# Substitutions in an antibody Fv designed against the RimO TRAM domain

The starting design is an antibody Fv for which modelling finds no reliable placement on its target, the TRAM domain of the ribosomal protein uS12 methylthiotransferase RimO from Shewanella oneidensis. All structures and binding effects described here are computed, not measured.

Target sequence: ARFVGRTMDILIDDVDEEGAIGRSFADAPEIDGMVFINGETELEPGMLVRAVITHSDEHDLWAELVD

Starting design: VH: EVQLVESGGGLVQPGGSLRLSCAASGFTFSDYEMNWVRQAPGKGLEWVGEIFENSFGGTTHYAESVKGRFTISRDDSKNSLYLQMNSLKTEDTAVYYCAREASEYDGGILLNSGLDPWGQGTTVTVSS VL: DIVMTQTPLSLSVTPGQPASISCKSSQSLLLSNGYTLLNWVLQKPGQSPQRLIYEVSNRASGVPDRFSGSGSGTDFTLKISRVEAEDVGVYYCMQLLDPITFGQGTKLEIK

Predicted structure:
Amino acid sequence: ARFVGRTMDILIDDVDEEGAIGRSFADAPEIDGMVFINGETELEPGMLVRAVITHSDEHDLWAELVD
Amino acid sequence: EVQLVESGGGLVQPGGSLRLSCAASGFTFSDYEMNWVRQAPGKGLEWVGEIFENSFGGTTHYAESVKGRFTISRDDSKNSLYLQMNSLKTEDTAVYYCAREASEYDGGILLNSGLDPWGQGTTVTVSS
Amino acid sequence: DIVMTQTPLSLSVTPGQPASISCKSSQSLLLSNGYTLLNWVLQKPGQSPQRLIYEVSNRASGVPDRFSGSGSGTDFTLKISRVEAEDVGVYYCMQLLDPITFGQGTKLEIK
Repeated sequence: ARFVGRTMDILIDDVDEEGAIGRSFADAPEIDGMVFINGETELEPGMLVRAVITHSDEHDLWAELVD
Repeated sequence: EVQLVESGGGLVQPGGSLRLSCAASGFTFSDYEMNWVRQAPGKGLEWVGEIFENSFGGTTHYAESVKGRFTISRDDSKNSLYLQMNSLKTEDTAVYYCAREASEYDGGILLNSGLDPWGQGTTVTVSS
Repeated sequence: DIVMTQTPLSLSVTPGQPASISCKSSQSLLLSNGYTLLNWVLQKPGQSPQRLIYEVSNRASGVPDRFSGSGSGTDFTLKISRVEAEDVGVYYCMQLLDPITFGQGTKLEIK
């Protein structure tokens, strides 16, 4: 929960029709799960994007692109 | 009492360097993102940059106007935040404030948000 | 960057009268989790800024209930129901998305 509301750099690993999956680029050892970006994005694996964290659980984060 | 105190401001020539410090007390400094905000004489507030806590990677982000010239760092063992300013320009003349990102969620409920507290500020004057 | 536009930029108010300050953002500040990261900050003469309102309408600790915030999406308002002499200063709206940006400020003076 301490990550929610923060804007961070996300390295995109995979993209499908429902959204993208990435990881925190910042090398935060305490973030050991995935970052999910839902919705209509034109993202590709290997992109580094800025996103605000909107939800979290024990292992994973959910984020929204900041344009 | 939660408190932030800036120091290190002064008069410097264009092209010079200056290092500002912000001493924190009354809270667990290592748990919080910190920010620098500045205010030119007679002008409004302008965000300068941020540094995340070290447990969140300690990453920094900067306003475009200072990117490449300013560096934010922190020393959690000293409860201190720093701003290294290089290649200073007259446009950098301002009062510089440090401010804590107070965001807090509990069970998905936002309990706190925004910059709180702010320090008293330290003045940087860049002039020939 | 998200541009924050305040109106008016200056306001002169008789003590005891209401005041209203508008803030408009260049894009929606509403996040998918339902929160809107819009704050109001007051800078009293000769002092550093201090947080007044967070997440649109929540008063910070110690802020009198004559201050209220409202709005949604891109349009936000700060109201003071009865202005007092201690309320003089410059009011800024600010948004907490990336990067943090402030409105130009609204200077409140006593008439």

Binder residues are marked HC (heavy chain) or LC (light chain), and unmarked residues belong to the target. Numbering is sequential along each chain and follows no antibody scheme. Each trial modifies the parent sequence, the best design so far, and is compared with it. Only improvements are carried forward.

## Trial 1

HC S to D at position 55 and HC L to Y at position 110 together bring a large predicted gain in complex formation. The Fv now has a defined pose. HC D55 pairs its backbone with that of D27 and rests against A28, although its charge lies close to the like charge of D27. HC Y110 forms a backbone hydrogen bond with A1 and packs against R2. Their individual shares are unknown, and both enter the parent sequence.

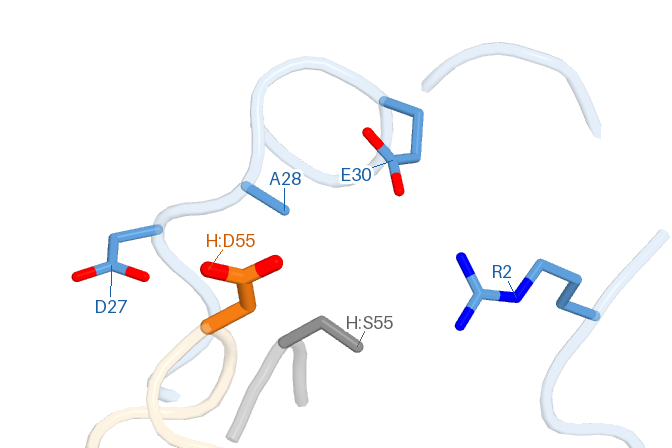
HC S to D at position 55, with the old side chain gray, the new one orange, and target R2, D27, A28 and E30 blue. In every panel, a dashed line is a polar contact in that particular model; the text goes by what most predictions agree on, which may be fewer bonds.

## Trial 2

Consider HC E to Q at position 33 with HC Y to E at position 110, which improve predicted binding. HC Q33 gives up a salt bridge and only grazes R6. HC E110 loses the packing on R2 but extends the backbone hydrogen bonding from A1 to V4 as well. Better pairing with the target's N-terminal segment may outweigh the lost bridge. Both substitutions are kept.

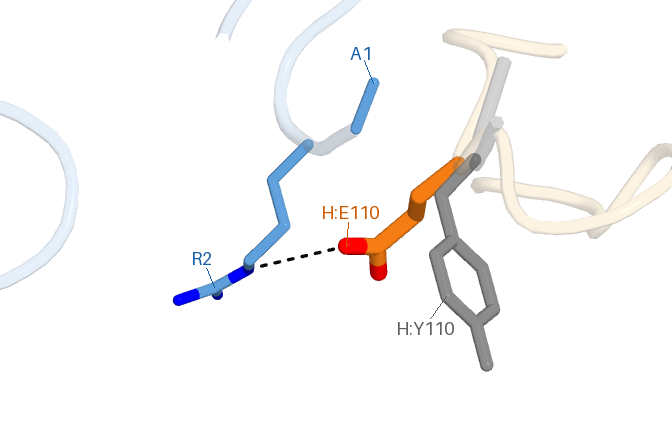
HC Y to E at position 110, beside target A1 and R2.

## Trial 3

HC G to V at position 108 yields a binder predicted to be about equivalent to the parent sequence. The glycine's backbone hydrogen bond to A1 disappears, and valine makes no lasting contact. HC E53 and HC F56 pick up A1 instead, which may compensate. Glycine stays.

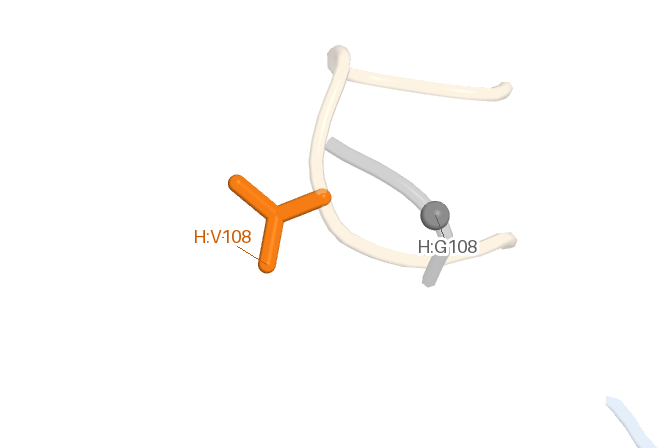
HC G to V at position 108, with the old binder overlaid on the new pose and no target residue near enough to draw.

## Trial 4

For HC E to W at position 53 with HC N to V at position 112, the computed consequence is a loss of binding. Tryptophan replaces a salt bridge to R6 with packing against F3 and R6. Valine keeps the backbone pairing with V4, but its side chain cannot hydrogen bond to the G5 backbone. Nonpolar contact seems a poor exchange for these polar links, though either substitution could be responsible.

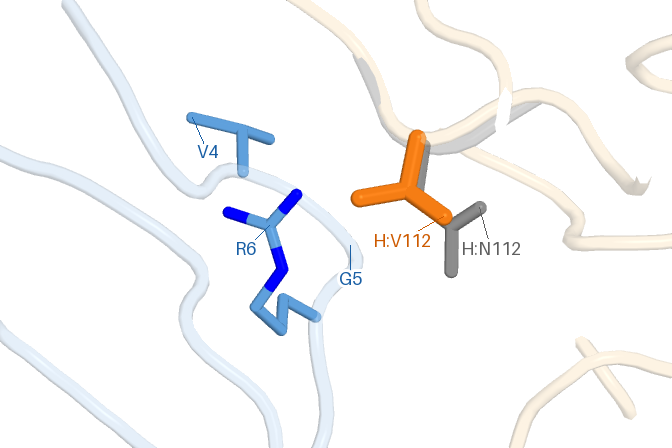
HC N to V at position 112, with target V4, G5 and R6.

## Trial 5

Consider HC E to L at position 110 with LC D to N at position 98, which greatly worsen predicted binding. No dependable pose remains. In the parent sequence, HC E110 bonds to the backbone of A1 and V4, while LC D98 lies against T7 and V66 and forms a salt bridge with R50. Removing negative charge opposite R50 is one plausible cause.

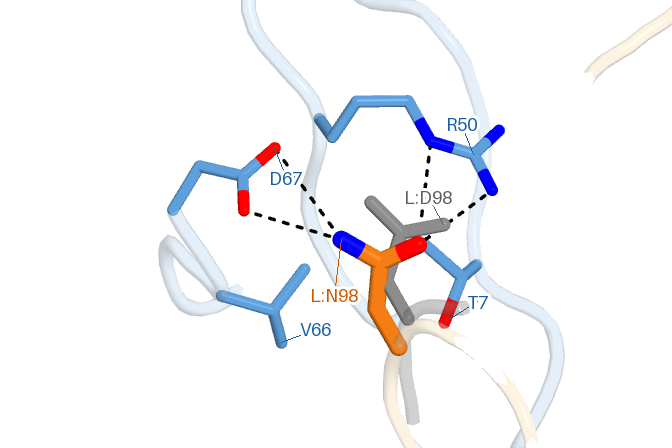
LC D to N at position 98, with target T7, R50, V66 and D67.

## Trial 6

HC N to H at position 112 and LC Y to V at position 35, applied together, yield about the same predicted affinity. Histidine retains the backbone bond to V4 and trades the hydrogen bond to G5 for contact with F3. The shorter LC V35 scarcely reaches V4, suggesting that the tyrosine's packing there is dispensable. Neither is adopted.

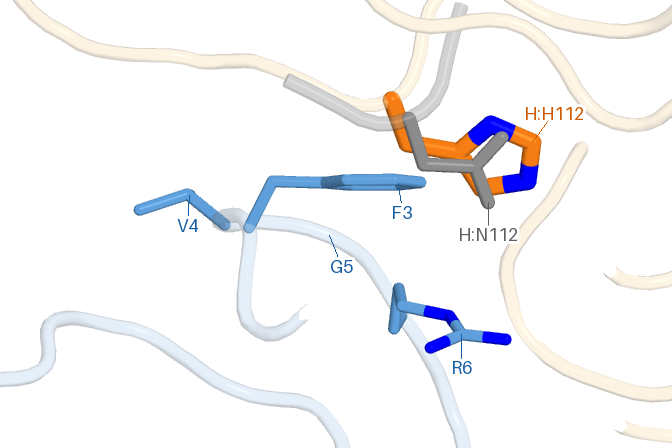
HC N to H at position 112, with target F3, V4, G5 and R6.

## Trial 7

HC F to T at position 56 and LC D to E at position 98 bring a large predicted loss in complex formation. HC F56 covers a hydrophobic patch of F3, M8, A26 and I31, of which threonine reaches only F3 and I31. Neighbouring HC D55 also loses its backbone bond to D27. LC E98 preserves the R50 salt bridge but leaves V66, so retaining that charge is not enough to protect this pair of substitutions.

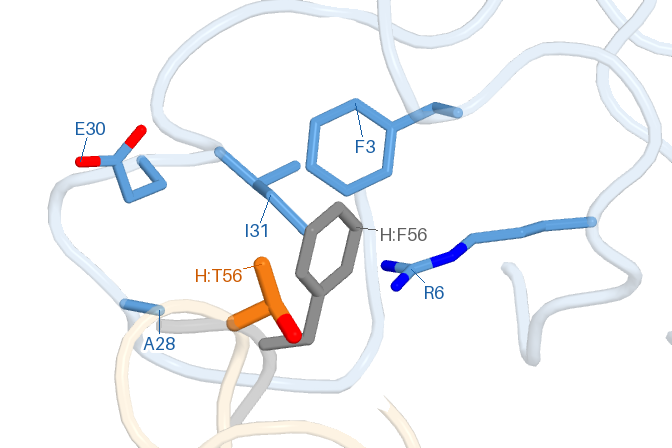
HC F to T at position 56, with the old binder overlaid on the new pose, near target F3, R6, A28, E30 and I31.

## Trial 8

Consider HC E to Q at position 53 with HC F to I at position 56, which sharply weaken modelled binding. The Fv no longer settles into a clear placement. The pair removes the charge that bridges to R6 and the ring that covers the hydrophobic patch. Altering both at once may be more than CDR-H2 can absorb.

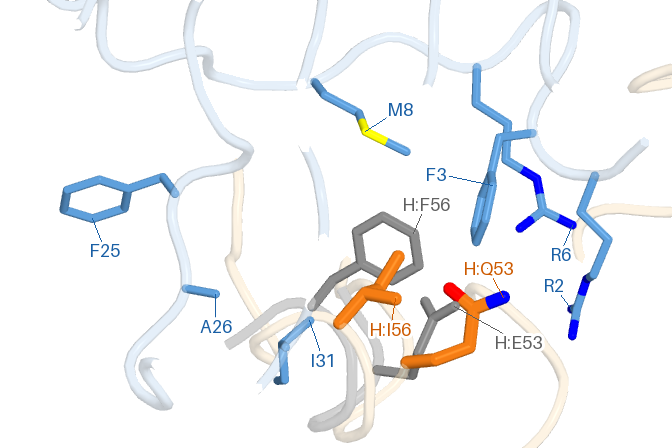
HC F to I at position 56 and HC E to Q at position 53, with target residues including F3, R6, M8 and I31.

## Trial 9

HC D to N at position 55 yields a binder expected to roughly match the parent sequence. Asparagine keeps the backbone bond to D27 and the contact with A28 while removing the like-charge pairing. That repulsion therefore appears to cost little, and aspartate remains.

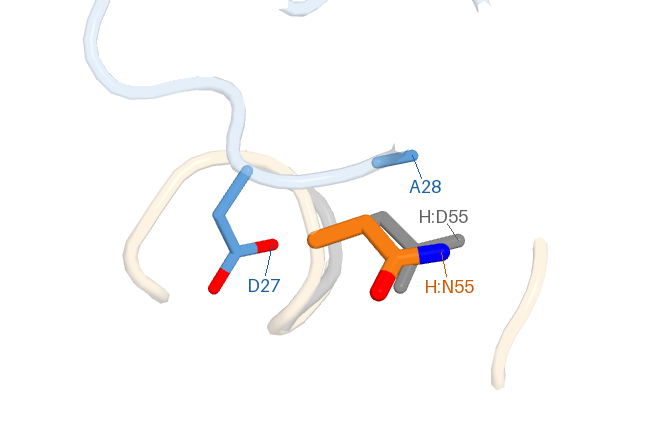
HC D to N at position 55, beside target D27 and A28.

## Trial 10

For HC E to I at position 110 with LC D to Y at position 98, the predicted consequence is a large loss of binding. Isoleucine preserves the backbone bonds to A1 and V4 and adds packing on R2. Tyrosine touches T7 and R50 but cannot form the salt bridge, and adjacent LC L97 loses its backbone hydrogen bond to T7. The contacts point toward CDR-L3, although the substitutions are not separated.

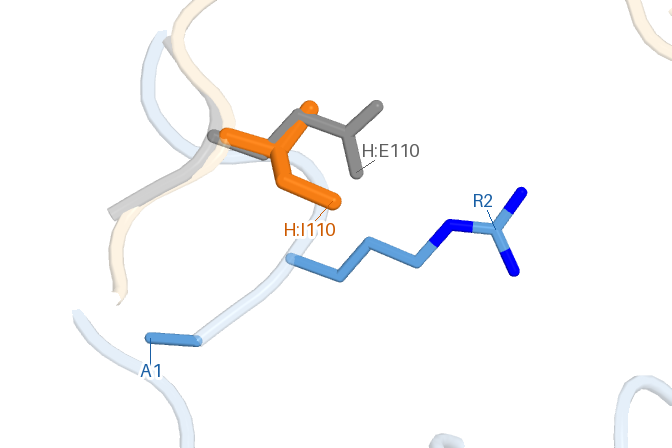
HC E to I at position 110, beside target A1 and R2.

## Trial 11

Consider HC E to N at position 53 with LC L to T at position 97, which make predicted binding much worse. The R6 salt bridge becomes a simple hydrogen bond, and LC T97 loses the backbone bond to T7, merely brushing T7 and V66. HC D55 also shifts its backbone pairing from D27 to E30, and HC F56 leaves M8. Both chains appear to be disturbed.

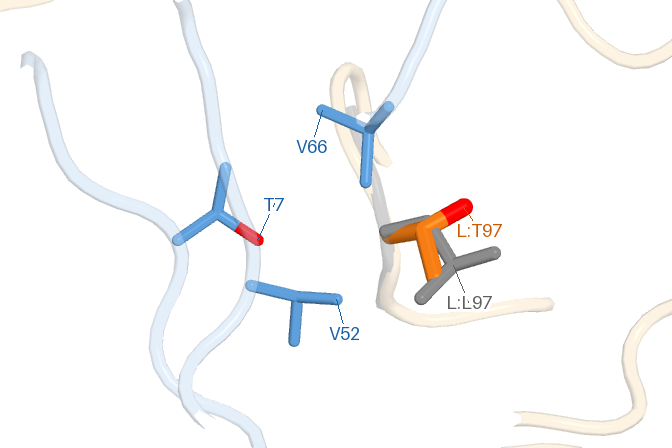
LC L to T at position 97, with target T7, V52 and V66.

## Trial 12

HC D to L at position 55 and LC L to S at position 97 yield a binder predicted to be looser. HC L55 keeps the D27 backbone bond and adds contact with F3 and I31. LC S97, like threonine before it, loses the backbone bond to T7. This recurrence suggests that the LC L97 side chain helps hold its loop in a bonding conformation.

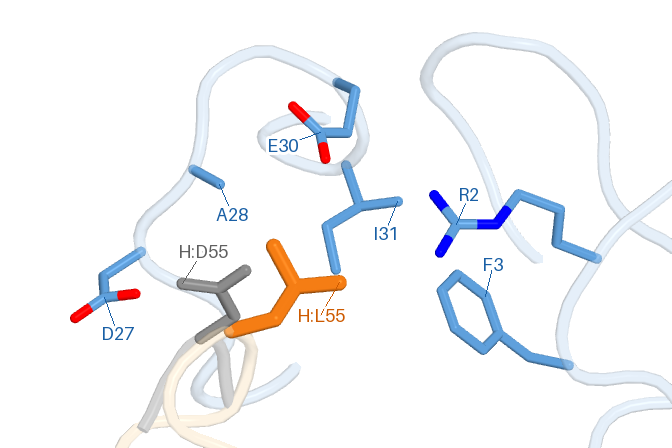
HC D to L at position 55, with target residues including F3, D27, A28 and I31.

## Trial 13

HC F to M at position 56 and LC L to H at position 31 bring a large computed loss in complex formation. No credible pose is found. A flexible chain replaces the ring on the F3 patch, and a more polar residue replaces the leucine lying against V52 and E64. Packing may suffer at either site or both.

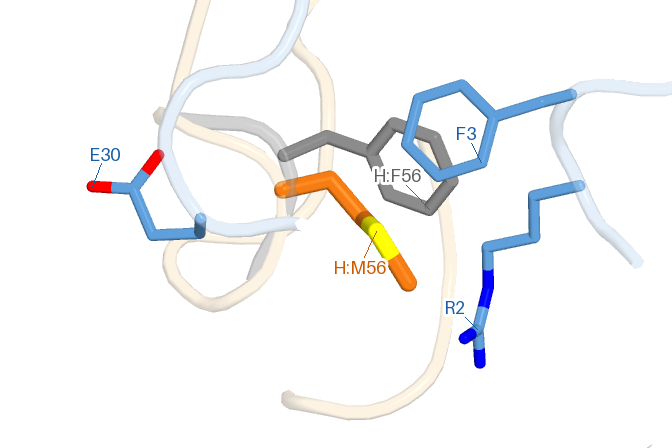
HC F to M at position 56, with the old binder overlaid on the new pose, near target R2, F3 and E30.

## Trial 14

Consider HC E to Q at position 101, which improves predicted binding. This CDR-H3 residue surrenders a salt bridge to R6 and keeps only marginal contact, so the contacts do not explain the gain. Possibly a further carboxylate is unfavourable where HC E53 already pairs with that arginine. HC Q101 joins the parent sequence.

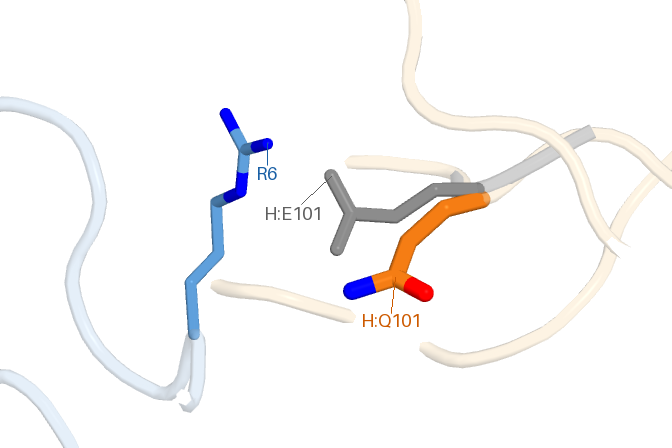
HC E to Q at position 101, beside target R6.

## Trial 15

HC I to M at position 109, applied to this new parent sequence, yields looser modelled binding. Methionine still packs against V4, but the flanking backbone bonds from HC G108 to A1 and from HC E110 to V4 are lost. The β-branched isoleucine may keep this stretch of CDR-H3 in the shape needed for pairing.

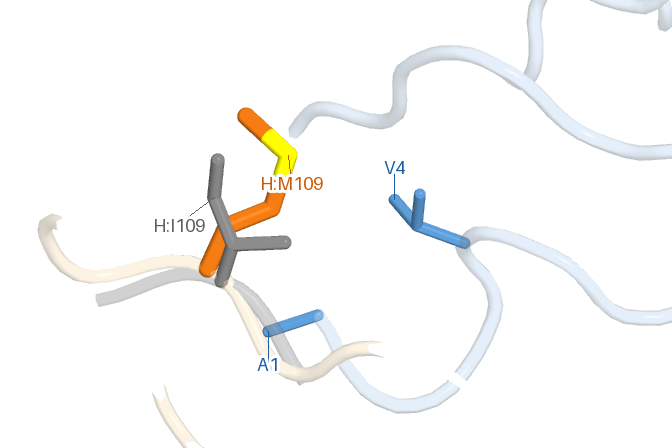
HC I to M at position 109, with target A1 and V4.

## Trial 16

LC S to L at position 32 makes essentially no difference to predicted complex formation. The backbone hydrogen bond to E64 persists, while the serine hydroxyl's bond to that residue gives way to packing. Either kind of side-chain contact seems adequate, and serine is retained.

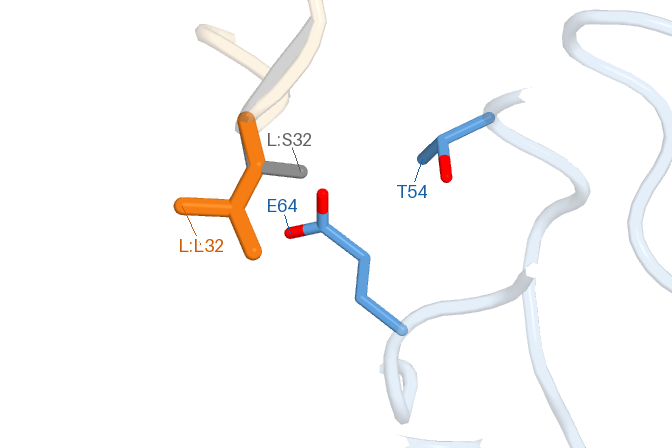
LC S to L at position 32, with target T54 and E64.

## Trial 17

Consider HC N to S at position 112 with LC S to Y at position 32, which leave predicted binding about where it is. Side-chain hydrogen bonds to G5 and E64, respectively, are lost, but the new residues pack against those same partners. The backbone bonds to V4 and E64 survive and may matter more. The parent sequence stands.

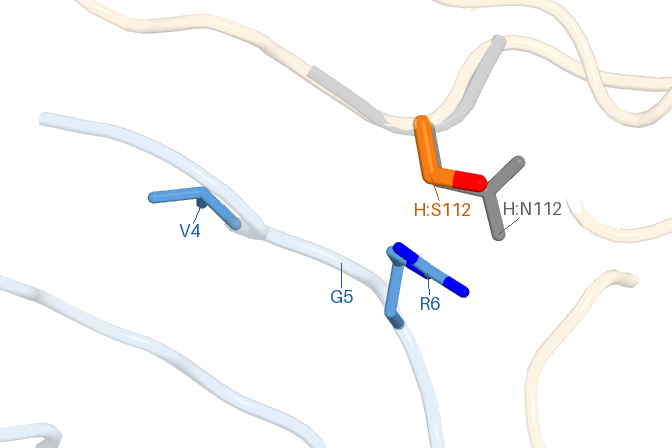
HC N to S at position 112, with target V4, G5 and R6.

## Trial 18

HC F to V at position 56 yields a binder of roughly equivalent predicted affinity. Valine keeps F3 and reaches F25 but leaves M8, A26 and I31. HC D55 loses its backbone bond to D27, while it and HC E53 gain salt bridges to R2, perhaps offsetting the smaller side chain. Phenylalanine stays, but it is replaceable in this parent sequence, so the earlier paired losses cannot simply be assigned to its removal.

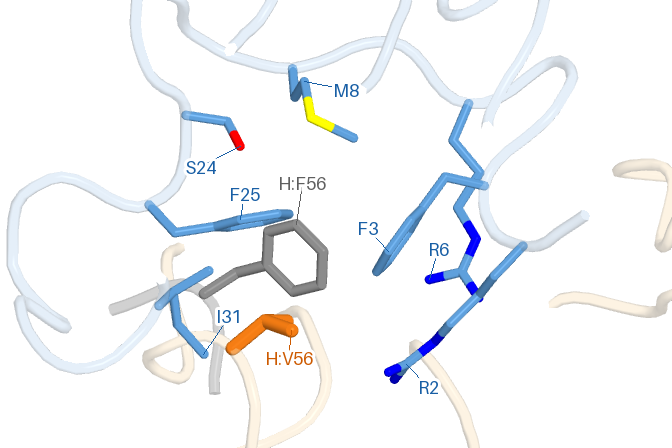
HC F to V at position 56, with target residues including R2, F3, M8, F25 and I31.

## Trial 19

For HC D to S at position 55 with HC E to L at position 110, which restore the starting residues, the predicted consequence is a loss of binding. Serine maintains the D27 backbone bond and the A28 contact. Leucine merely packs against A1 and R2, losing the backbone bonds to A1 and V4 and the R2 salt bridge that HC E110 makes in the current parent sequence. HC G108 also releases A1. HC position 110 is thus the likelier cause.

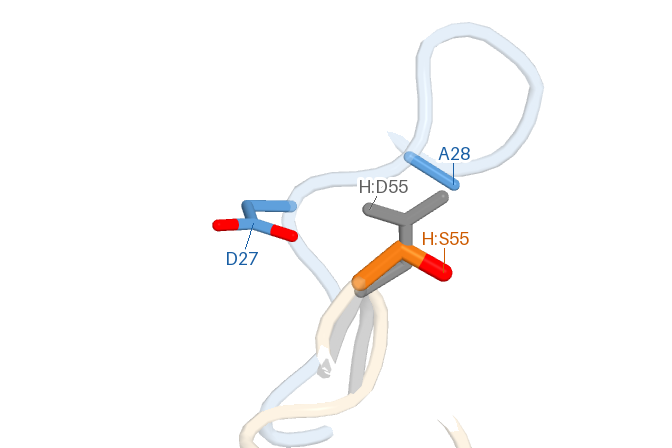
HC D to S at position 55, beside target D27 and A28.

## The resulting design

The best design overall comes from trial 14 and carries HC Q33, D55, Q101 and E110. It is predicted to bind far better than the starting design, with moderate confidence in the modelled interface.

Final sequence: VH: EVQLVESGGGLVQPGGSLRLSCAASGFTFSDYQMNWVRQAPGKGLEWVGEIFENDFGGTTHYAESVKGRFTISRDDSKNSLYLQMNSLKTEDTAVYYCARQASEYDGGIELNSGLDPWGQGTTVTVSS VL: DIVMTQTPLSLSVTPGQPASISCKSSQSLLLSNGYTLLNWVLQKPGQSPQRLIYEVSNRASGVPDRFSGSGSGTDFTLKISRVEAEDVGVYYCMQLLDPITFGQGTKLEIK

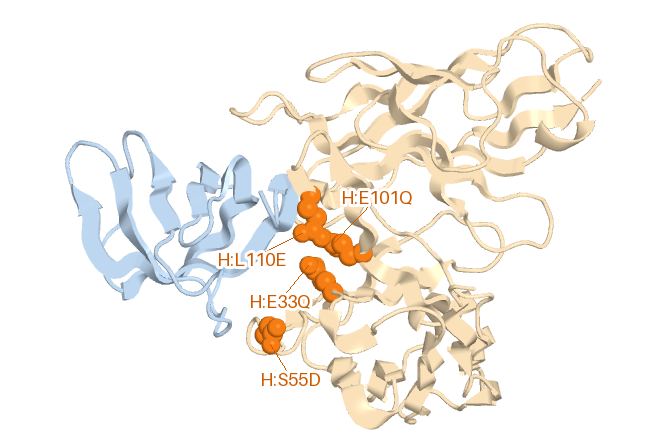
The whole final complex, with the target pale blue, the binder pale orange, and side chains that differ from the start as orange spheres.

## What the target asks of a binder

The predictions favor a CDR-H3 that pairs backbone to backbone with A1 and V4 through HC positions 108, 110 and 112. Isoleucine is preferred to methionine at HC 109, and glutamate suits HC 110, where it can also reach R2. HC 108 tolerates valine, and HC 112 accepts the polar residues histidine and serine.

They also favor selectively placed acids, with HC E53 facing R6 and LC D98 facing R50. Every trial replacing either fares worse, although always alongside another substitution. More acid around R6 is not better: glutamine is preferred at HC 101 and is part of an improving pair at HC 33.

Nonpolar contact comes from HC F52 against R6 and M8, phenylalanine or valine at HC 56 against F3, and LC L31 against V52. Leucine at LC 97 appears to support the backbone bond to T7. HC 55 and LC 32 bond through their backbones and allow some side-chain variety.

On these predictions, the changes to avoid are crowding R6 with carboxylates, replacing HC E53 or LC D98, placing small polar residues at LC 97, and accepting extra hydrophobic contact at the cost of the CDR-H3 backbone pairing with V4.